# Fitting an antibody to YaaA

An isoleucine on a helix, beside a loop rich in glycine and serine, marks this site on YaaA, an S4 domain-containing protein from the Terrabacteria group.

Target sequence: MKITTPYITLQQLLKLEGIVSSGGIVKAFLLEEKVYVNQERETRRGRKLYPGDHVTYDEYDLWIEAEEQHES

Starting antibody Fv: VH: QVQLVESGPGLVQPSQSLSITCTVSGFSLSRSNIHWVRQSPGKGLEWLGVIVPSRFTHYNAAFISRLSITKDNSKSQVFFKMNSLQPNDTAVYYCDRQNQRGDYFDYWGQGTLVTVSA VL: DVLMTQSPLSLPVSLGDQASISCRSSQTLLDDFGNNLLEWYLQKPGQSPKLLIYKASNRFYGVPDRFSGSGSGTDFTLKISRVEAEDLGVYYCFQTADTPLTFGGGTKLEIK

A model of the two together, with the target as the first chain:
């Protein structure tokens, strides 16, 4: 997944991927379903995800990537 | 064109189970959140539950003991089952698509009237 | 459960009037990102509800600019600047901030 901001939250990722679209449902979803960030279970919808972070859930296997390349 | 169509039994006897099929077209069910809502004169609009792409379901606690939502992505169908119907379950039942980026229902079915005989 | 209270229950108007509909929630609808998770729907006779406003103040595509939403937290308002015949029906507010998702009881906009 490519992002144009410094990070996105786990809630934003779940909504962008269409996994769970309702803000009120995301909390229940994360408590009941096993979502992993960098191979550790995450239940916080506000978890910040940076370029290089890895999110897995069910058949979803997502790497966070910066959309624009900045080389020095 | 996005469309949702509910198909239900019309009339149900007390204590029987209700089964409604929501058939969708114009979008991928496998990537969509589908909600169920009913509307009755006594209680207005009530949210009943949701099924998400992974088949995770979440139900209104008032209905959780008698409600089951499932789906078949290959048939583009969502199945709603509610047990132990009583006359106050008489309502129009809707299936709704939730917008992927927002929390709103951008497409509603026309609804199907379910009458539970007194 | 989040209780959604609409007022008035019935709102008689003349065509061309302004109309104002109130919705109050028993809990804040403001999320961690600064969004108010409150929607407005219009149900015309014999039809399913149709979305007008999302996130308290954003008009959905195709909704006329005479509709405007405002408010934050627990107190929300839908305004219609000049009521037209196609605006008649029942207006519902809806919250998606907490489960179960809940609707207001409705406000019927009707001709005097």
């Amino acid at each position: 997944m490519k992002i144009t901001t410094p990070y996105i939250t786990l809630q934003q990722l779940l909504k962008l991927e269409g996994i769970v679209s309702s803000g009120g449902i995301v909390k229940a979803f994360l408590l009941e379903e096993k979502v992993y960030v960098n191979q550790e279970r995450e239940t916080r919808r506000g978890r910040k995800l940076y370029p290089g972070d890895h999110v897995t859930y069910d058949e979803y296997d997502l790497w966070i990537e910066a959309e624009e390349q900045h080389e020095s | 064109q996005v469309q949702l169509v509910e198909s239900g039994p019309g009339l149900v006897q007390p204590s029987q189970s209700l089964s409604i099929t929501c058939t969708v077209s114009g979008f991928s069910l496998s990537r969509s959140n589908i909600h169920w809502v009913r509307q009755s004169p006594g209680k207005g609009l009530e949210w009943l539950g949701v099924i998400v792409p992974s088949r995770f379901t979440h139900y209104n606690a008032a209905f959780i003991s008698r409600l089951s939502i499932t789906k078949d992505n290959s048939k583009s169908q969502v199945f709603f089952k509610m047990n132990s119907l009583q006359p106050n379950d008489t309502a129009v039942y809707y299936c709704d698509r939730q917008n992927q980026r927002g929390d709103y229902f951008d497409y509603w079915g026309q609804g199907t009237l379910v009458t539970v005989s007194a | 459960d989040v209780l959604m209270t609409q007022s008035p229950l019935s709102l008689p108007v003349s065509l061309g009037d302004q109309a104002s509909i109130s919705c109050r929630s028993s809990q804040t609808l403001l999320d961690d990102f600064g969004n108010n998770l409150l929607e407005w729907y219009l149900q015309k006779p014999g039809q399913s509800p149709k979305l007008l406003i999302y996130k308290a103040s954003n008009r959905f595509y195709g909704v006329p600019d005479r509709f405007s939403g405002s408010g934050s937290g627990t107190d929300f308002t839908l305004k219609i600047s000049r009521v037209e015949a196609e605006d008649l029906g029942v207006y519902y507010c809806f919250q998606t901030a907490d489960t179960p998702l809940t609707f207001g009881g409705g406000t019927k906009l009707e001709i005097k």

Every structure and binding outcome here is a computer prediction, not a measurement. Antibody residues carry HC (heavy chain) or LC (light chain) and are numbered sequentially along each chain; unprefixed residues are the target's. Each mutant is made from and compared with the best design so far, called the reference.

## LC F to L at position 33

Problem: What does a smaller hydrophobic residue do in CDR-L1?

Solution: Predicted affinity holds about level. The ring rests against Q11 and Q12, whereas leucine only grazes T9 and Q11. New polar contacts elsewhere, with E32 and K27, may compensate. The reference stays.

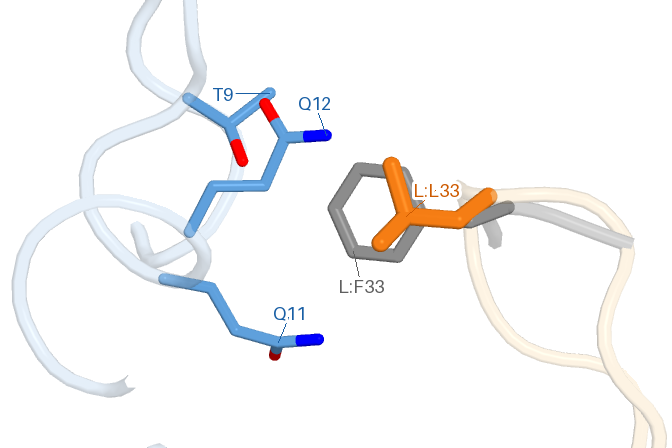
LC F to L at position 33 near T9, Q11 and Q12, with the old side chain gray, the new orange and target residues blue. Throughout, dashed lines are the polar contacts of just the one model drawn; a bond that most other predictions lack is treated as absent in the text.

## HC P to A at position 53, F to E at 56; LC F to M at 33, T to R at 96

Problem: How does trading rings away and adding charges fare?

Solution: The modelled interface deteriorates sharply, leaving no reliable placement. In the reference, HC P53 meets I19, LC T96 bonds to G24 through their backbones, and HC F56 covers F29, E32 and E33. Glutamate might repel those acids, but no substitution is isolated.

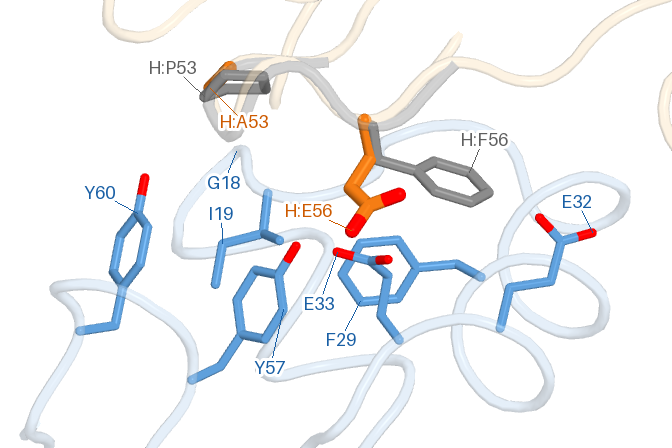
HC F to E at position 56 and P to A at 53, overlaid on the reference pose near I19, F29 and E32.

## HC V to E at position 50, F to Q at 56, D to T at 103; LC D to L at 98

Problem: What if CDR-H2 becomes more polar while both CDR3 loops shed an acid?

Solution: A large predicted loss follows, and the new contacts are uncertain. Putting charge where HC V50 meets I25 could be costly, as could removing HC D103's salt bridge to K15.

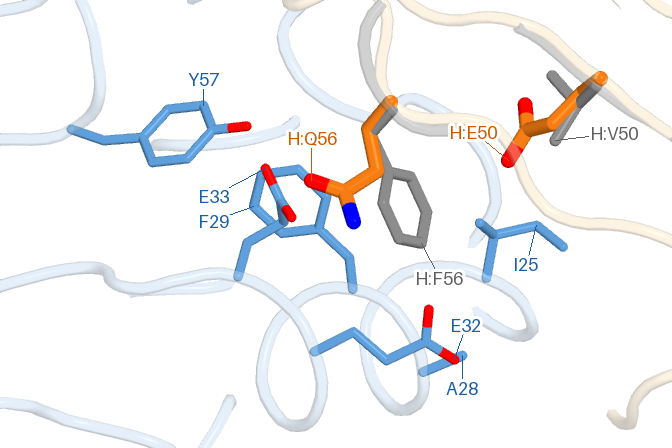
HC F to Q at position 56 and V to E at 50, overlaid on the reference pose near I25 and F29.

## HC S to V at position 54, F to H at 56; LC T to L at 99, L to R at 101

Problem: What comes of redistributing polarity across CDR-H2 and CDR-L3?

Solution: This is a far poorer predicted binder, with no dependable docking. Valine cannot reproduce HC S54's hydrogen bond to Y57, and arginine brings charge where LC L101 lies against I25. Either might contribute.

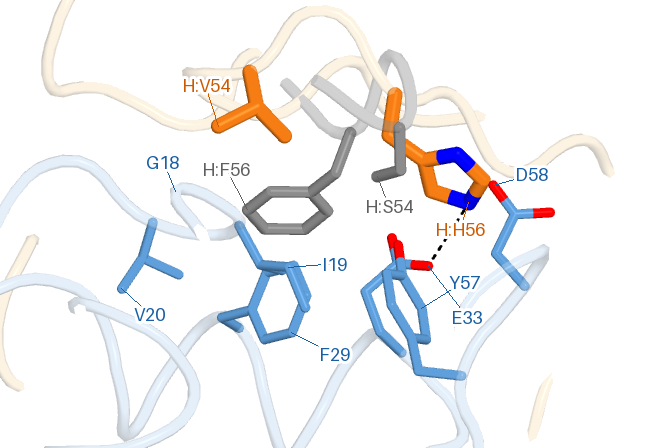
HC F to H at position 56 and S to V at 54, near F29, E33 and Y57.

## HC N to E at position 33, P to V at 53, Q to Y at 98, Q to H at 100

Problem: What happens when all three HC loops change?

Solution: The modelled interface improves, making this mutant the reference. HC E33 exchanges asparagine's hydrogen bond to the G18 backbone for bonds to S21's backbone and side chain. HC Y98 leans on S21, HC H100 touches G18 and S21, and HC V53 loosens contact with I19. Carboxylate suits serine's hydrogen-bond donors, though the credit belongs to the whole set.

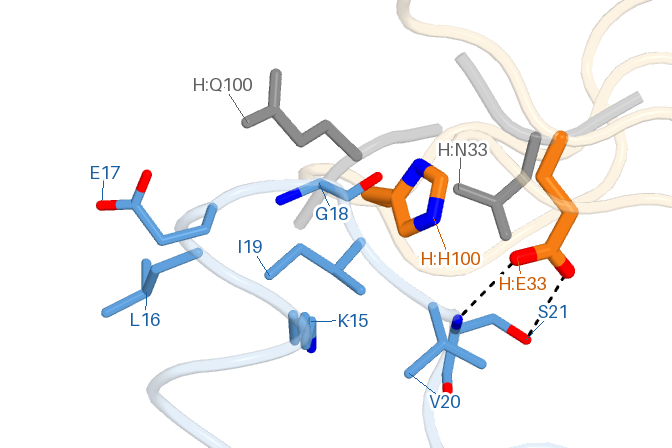
HC Q to H at position 100 and N to E at 33, near G18 and S21.

## LC A to G at position 97

Problem: Does this CDR-L3 methyl group matter?

Solution: Predicted affinity scarcely moves, and alanine stays. Both residues hydrogen-bond to G24 backbone to backbone, which needs no side chain.

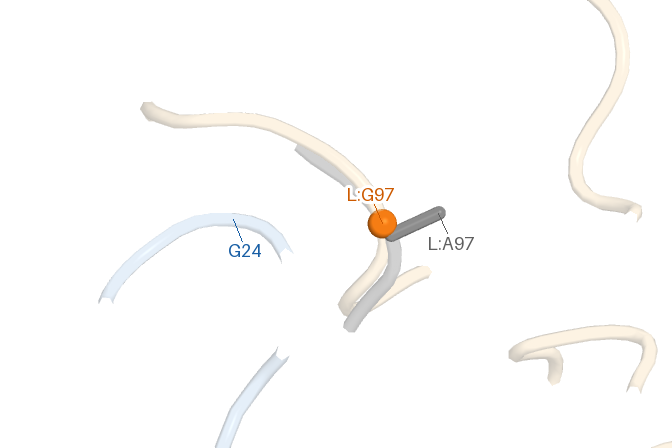
LC A to G at position 97, beside G24.

## HC V to I at position 50, T to R at 57, D to Q at 103; LC D to E at 98

Problem: How do longer side chains fare here?

Solution: Predicted affinity decreases. HC Q103 swaps the K15 salt bridge for a hydrogen bond to the S21 backbone. HC I50 still meets I25, while HC R57 and LC E98 remain peripheral. The lost charge pair is a plausible but unproven cause.

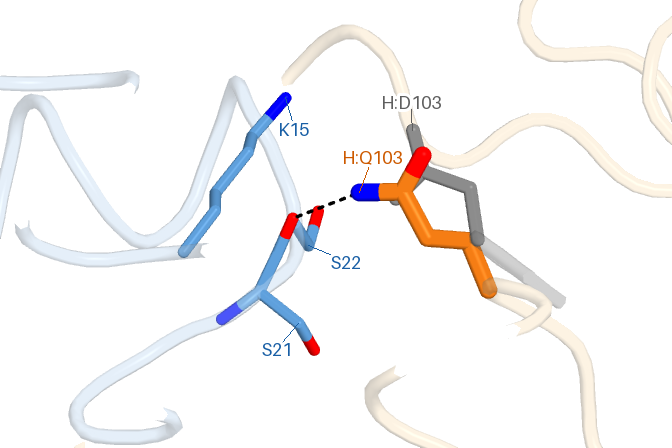
HC D to Q at position 103, near K15, S21 and S22.

## LC D to N at position 98

Problem: What does neutralizing this CDR-L3 acid do?

Solution: The modelled interface is about as good, so the reference stands. Aspartate only brushes G24 and K27, and asparagine G24, suggesting little charge pairing to lose.

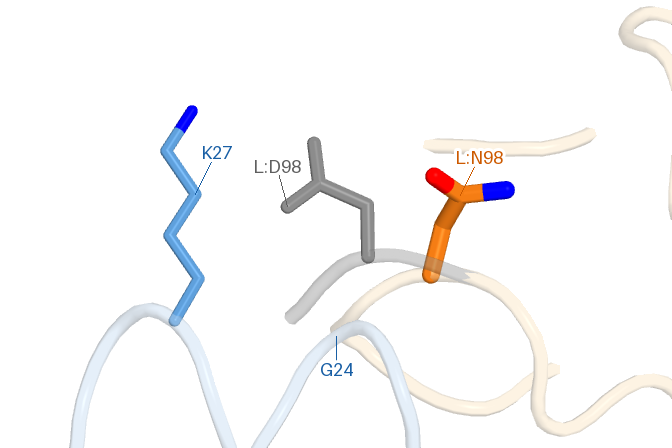
LC D to N at position 98, near G24 and K27.

## HC V to I at position 53

Problem: What does an extra carbon do in CDR-H2?

Solution: It makes a poorer predicted binder. Valine skims G18, I19 and Y60, whereas isoleucine settles against I19. That closer contact does not explain the loss.

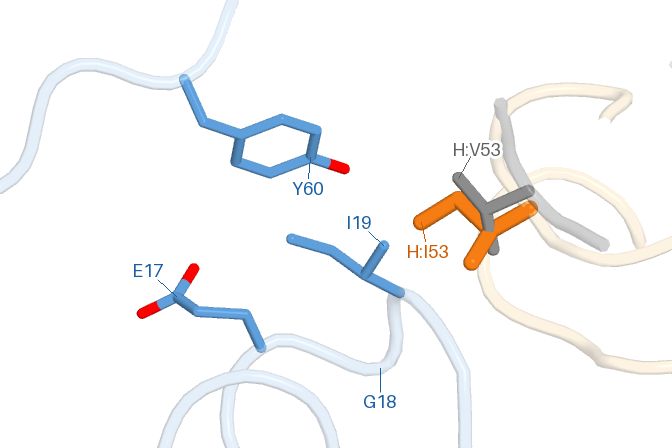
HC V to I at position 53, near G18, I19 and Y60.

## LC D to E at position 98

Problem: What if this acid alone is lengthened?

Solution: Predicted affinity increases, and glutamate joins the reference. Both acids touch G24 and K27 only lightly. Longer reach toward the positive lysine may help, but these contacts do not establish it.

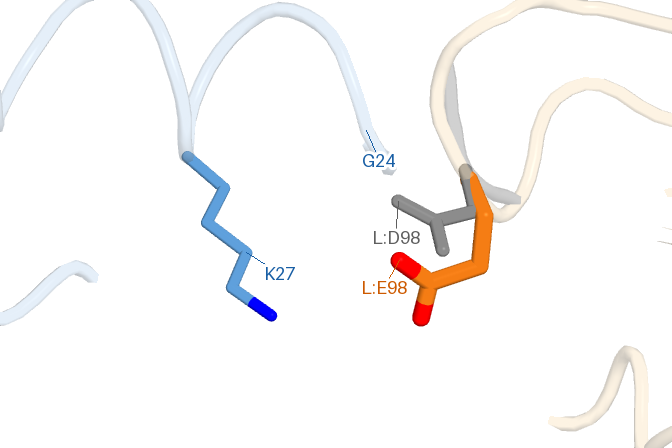
LC D to E at position 98, near G24 and K27.

## HC F to W at position 56

Problem: How does a larger aromatic ring fare in CDR-H2?

Solution: The result is a predicted gain, and it is carried forward. Tryptophan keeps phenylalanine's contacts with F29, E32 and E33, adds I25 and A28, and hydrogen-bonds to E32. A broad ring with an NH donor seems to suit this partly hydrophobic, partly acidic surface.

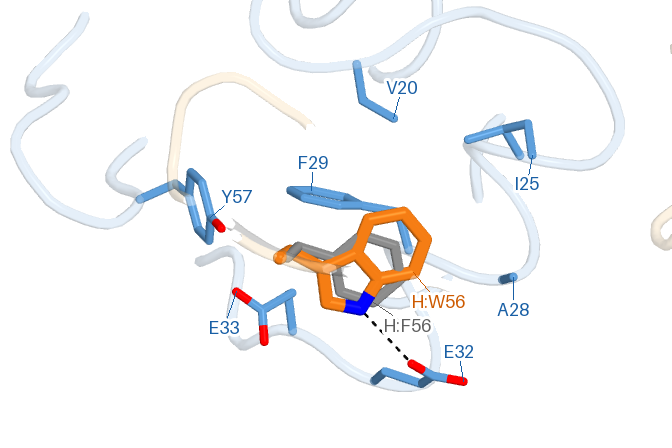
HC F to W at position 56, near I25, A28, F29 and E32.

## HC W to F at position 56, H to E at 58, H to Y at 100; LC E to D at 98

Problem: What happens when two reversions accompany two histidine replacements?

Solution: Predicted affinity decreases steeply. HC F56 loses the I25 contact and E32 hydrogen bond, while HC E58 replaces another bond to E32 with a nearby like charge. HC Y100 still contacts G18 and V20, and either acid at LC 98 now forms a salt bridge with K27. The changes around E32 are therefore the likeliest culprits.

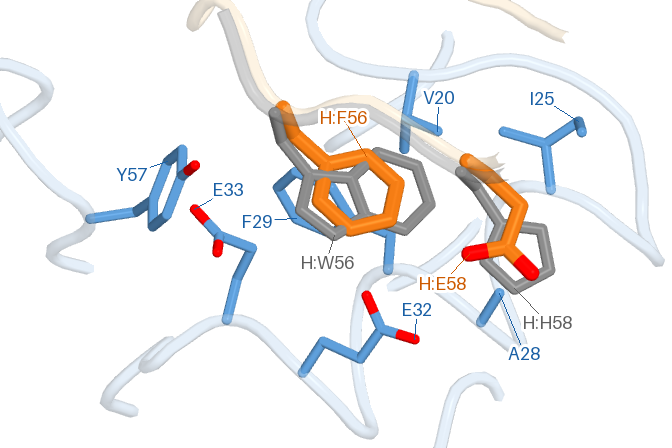
HC W to F at position 56 and H to E at 58, near A28, F29 and E32.

## LC F to E at position 33

Problem: What if an acid replaces the CDR-L1 ring?

Solution: Modelled binding is essentially unchanged, and phenylalanine remains. Packing against T9 and Q11 gives way to hydrogen bonds with T9, Q11 and Q12, apparently an even trade on this polar patch.

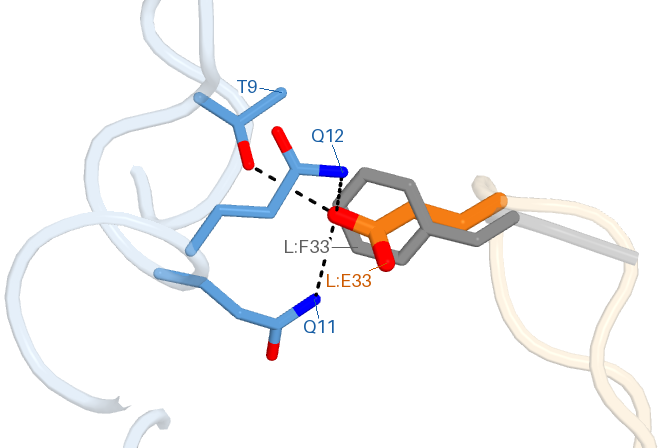
LC F to E at position 33, near T9, Q11 and Q12.

## HC E to Y at position 33, W to K at 56, H to S at 100; LC F to Y at 33

Problem: What follows from rearranging the loops' aromatic residues?

Solution: The predicted loss is large, and the antibody cannot be placed with confidence. The carboxylate at S21, the tryptophan on the helix and the histidine against K15, G18 and V20 vanish together, so blame cannot be divided.

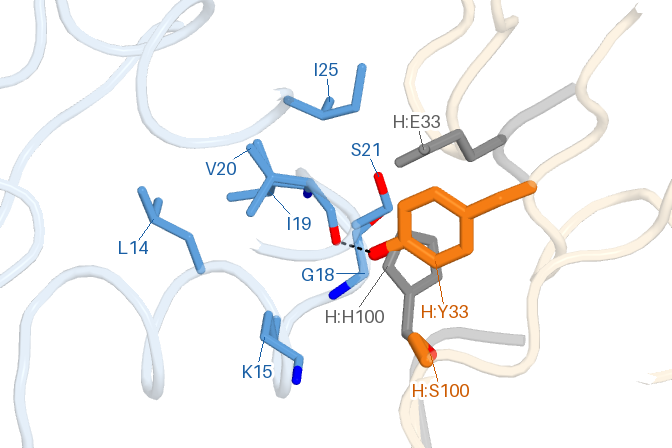
HC E to Y at position 33 and H to S at 100, near K15, G18 and S21.

## LC F to L at position 33, revisited

Problem: How does leucine fare in the current reference?

Solution: It gives a comparable predicted binder and is not kept. Packing shifts from T9 and Q11 to Q11 and Q12, consistent with a tolerant patch.

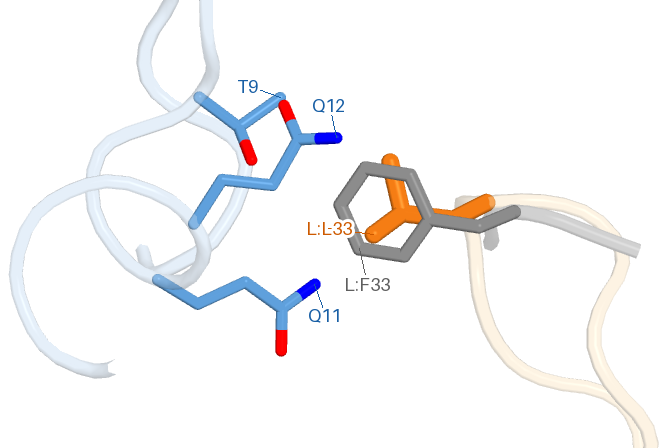
LC F to L at position 33, near T9, Q11 and Q12.

## What YaaA wants from a binder

The best design, a far better predicted binder than the start, carries HC E33, V53, W56, Y98 and H100, plus LC E98.

Its sequence: VH: QVQLVESGPGLVQPSQSLSITCTVSGFSLSRSEIHWVRQSPGKGLEWLGVIVVSRWTHYNAAFISRLSITKDNSKSQVFFKMNSLQPNDTAVYYCDRYNHRGDYFDYWGQGTLVTVSA VL: DVLMTQSPLSLPVSLGDQASISCRSSQTLLDDFGNNLLEWYLQKPGQSPKLLIYKASNRFYGVPDRFSGSGSGTDFTLKISRVEAEDLGVYYCFQTAETPLTFGGGTKLEIK

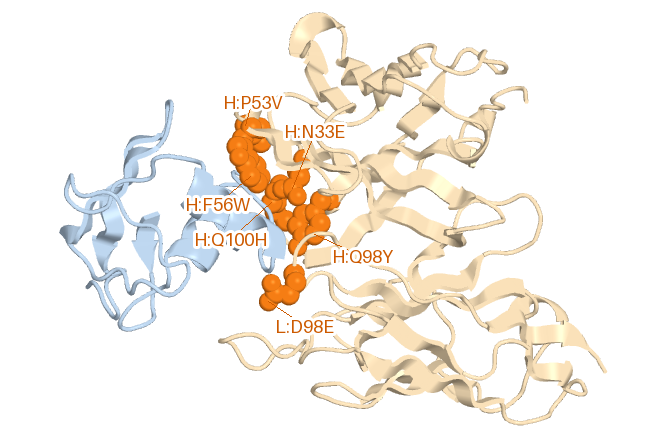
The final complex, with the target pale blue, the binder pale orange and substituted side chains as orange spheres.

The predictions favor hydrophobic cover for I25 from HC W47, HC V50 and LC L101, with tryptophan at HC 56 spanning the helix and joining HC H58 in hydrogen bonding to E32. They also favor well-placed acids: HC E33 at S21, HC D103 at K15 and LC E98 at K27. Rings at HC 98 and 100 lie along the target's loop, while the backbones of LC 96 and 97 hold G24. Only HC W56 and LC E98 show gains in isolation, and LC 33 accepts varied chemistry.

The predictions disfavor isoleucine in place of HC V53. Less certainly, since the substitutions come in groups, they argue against acids facing E32, charges against I25 and giving up the K15 salt bridge.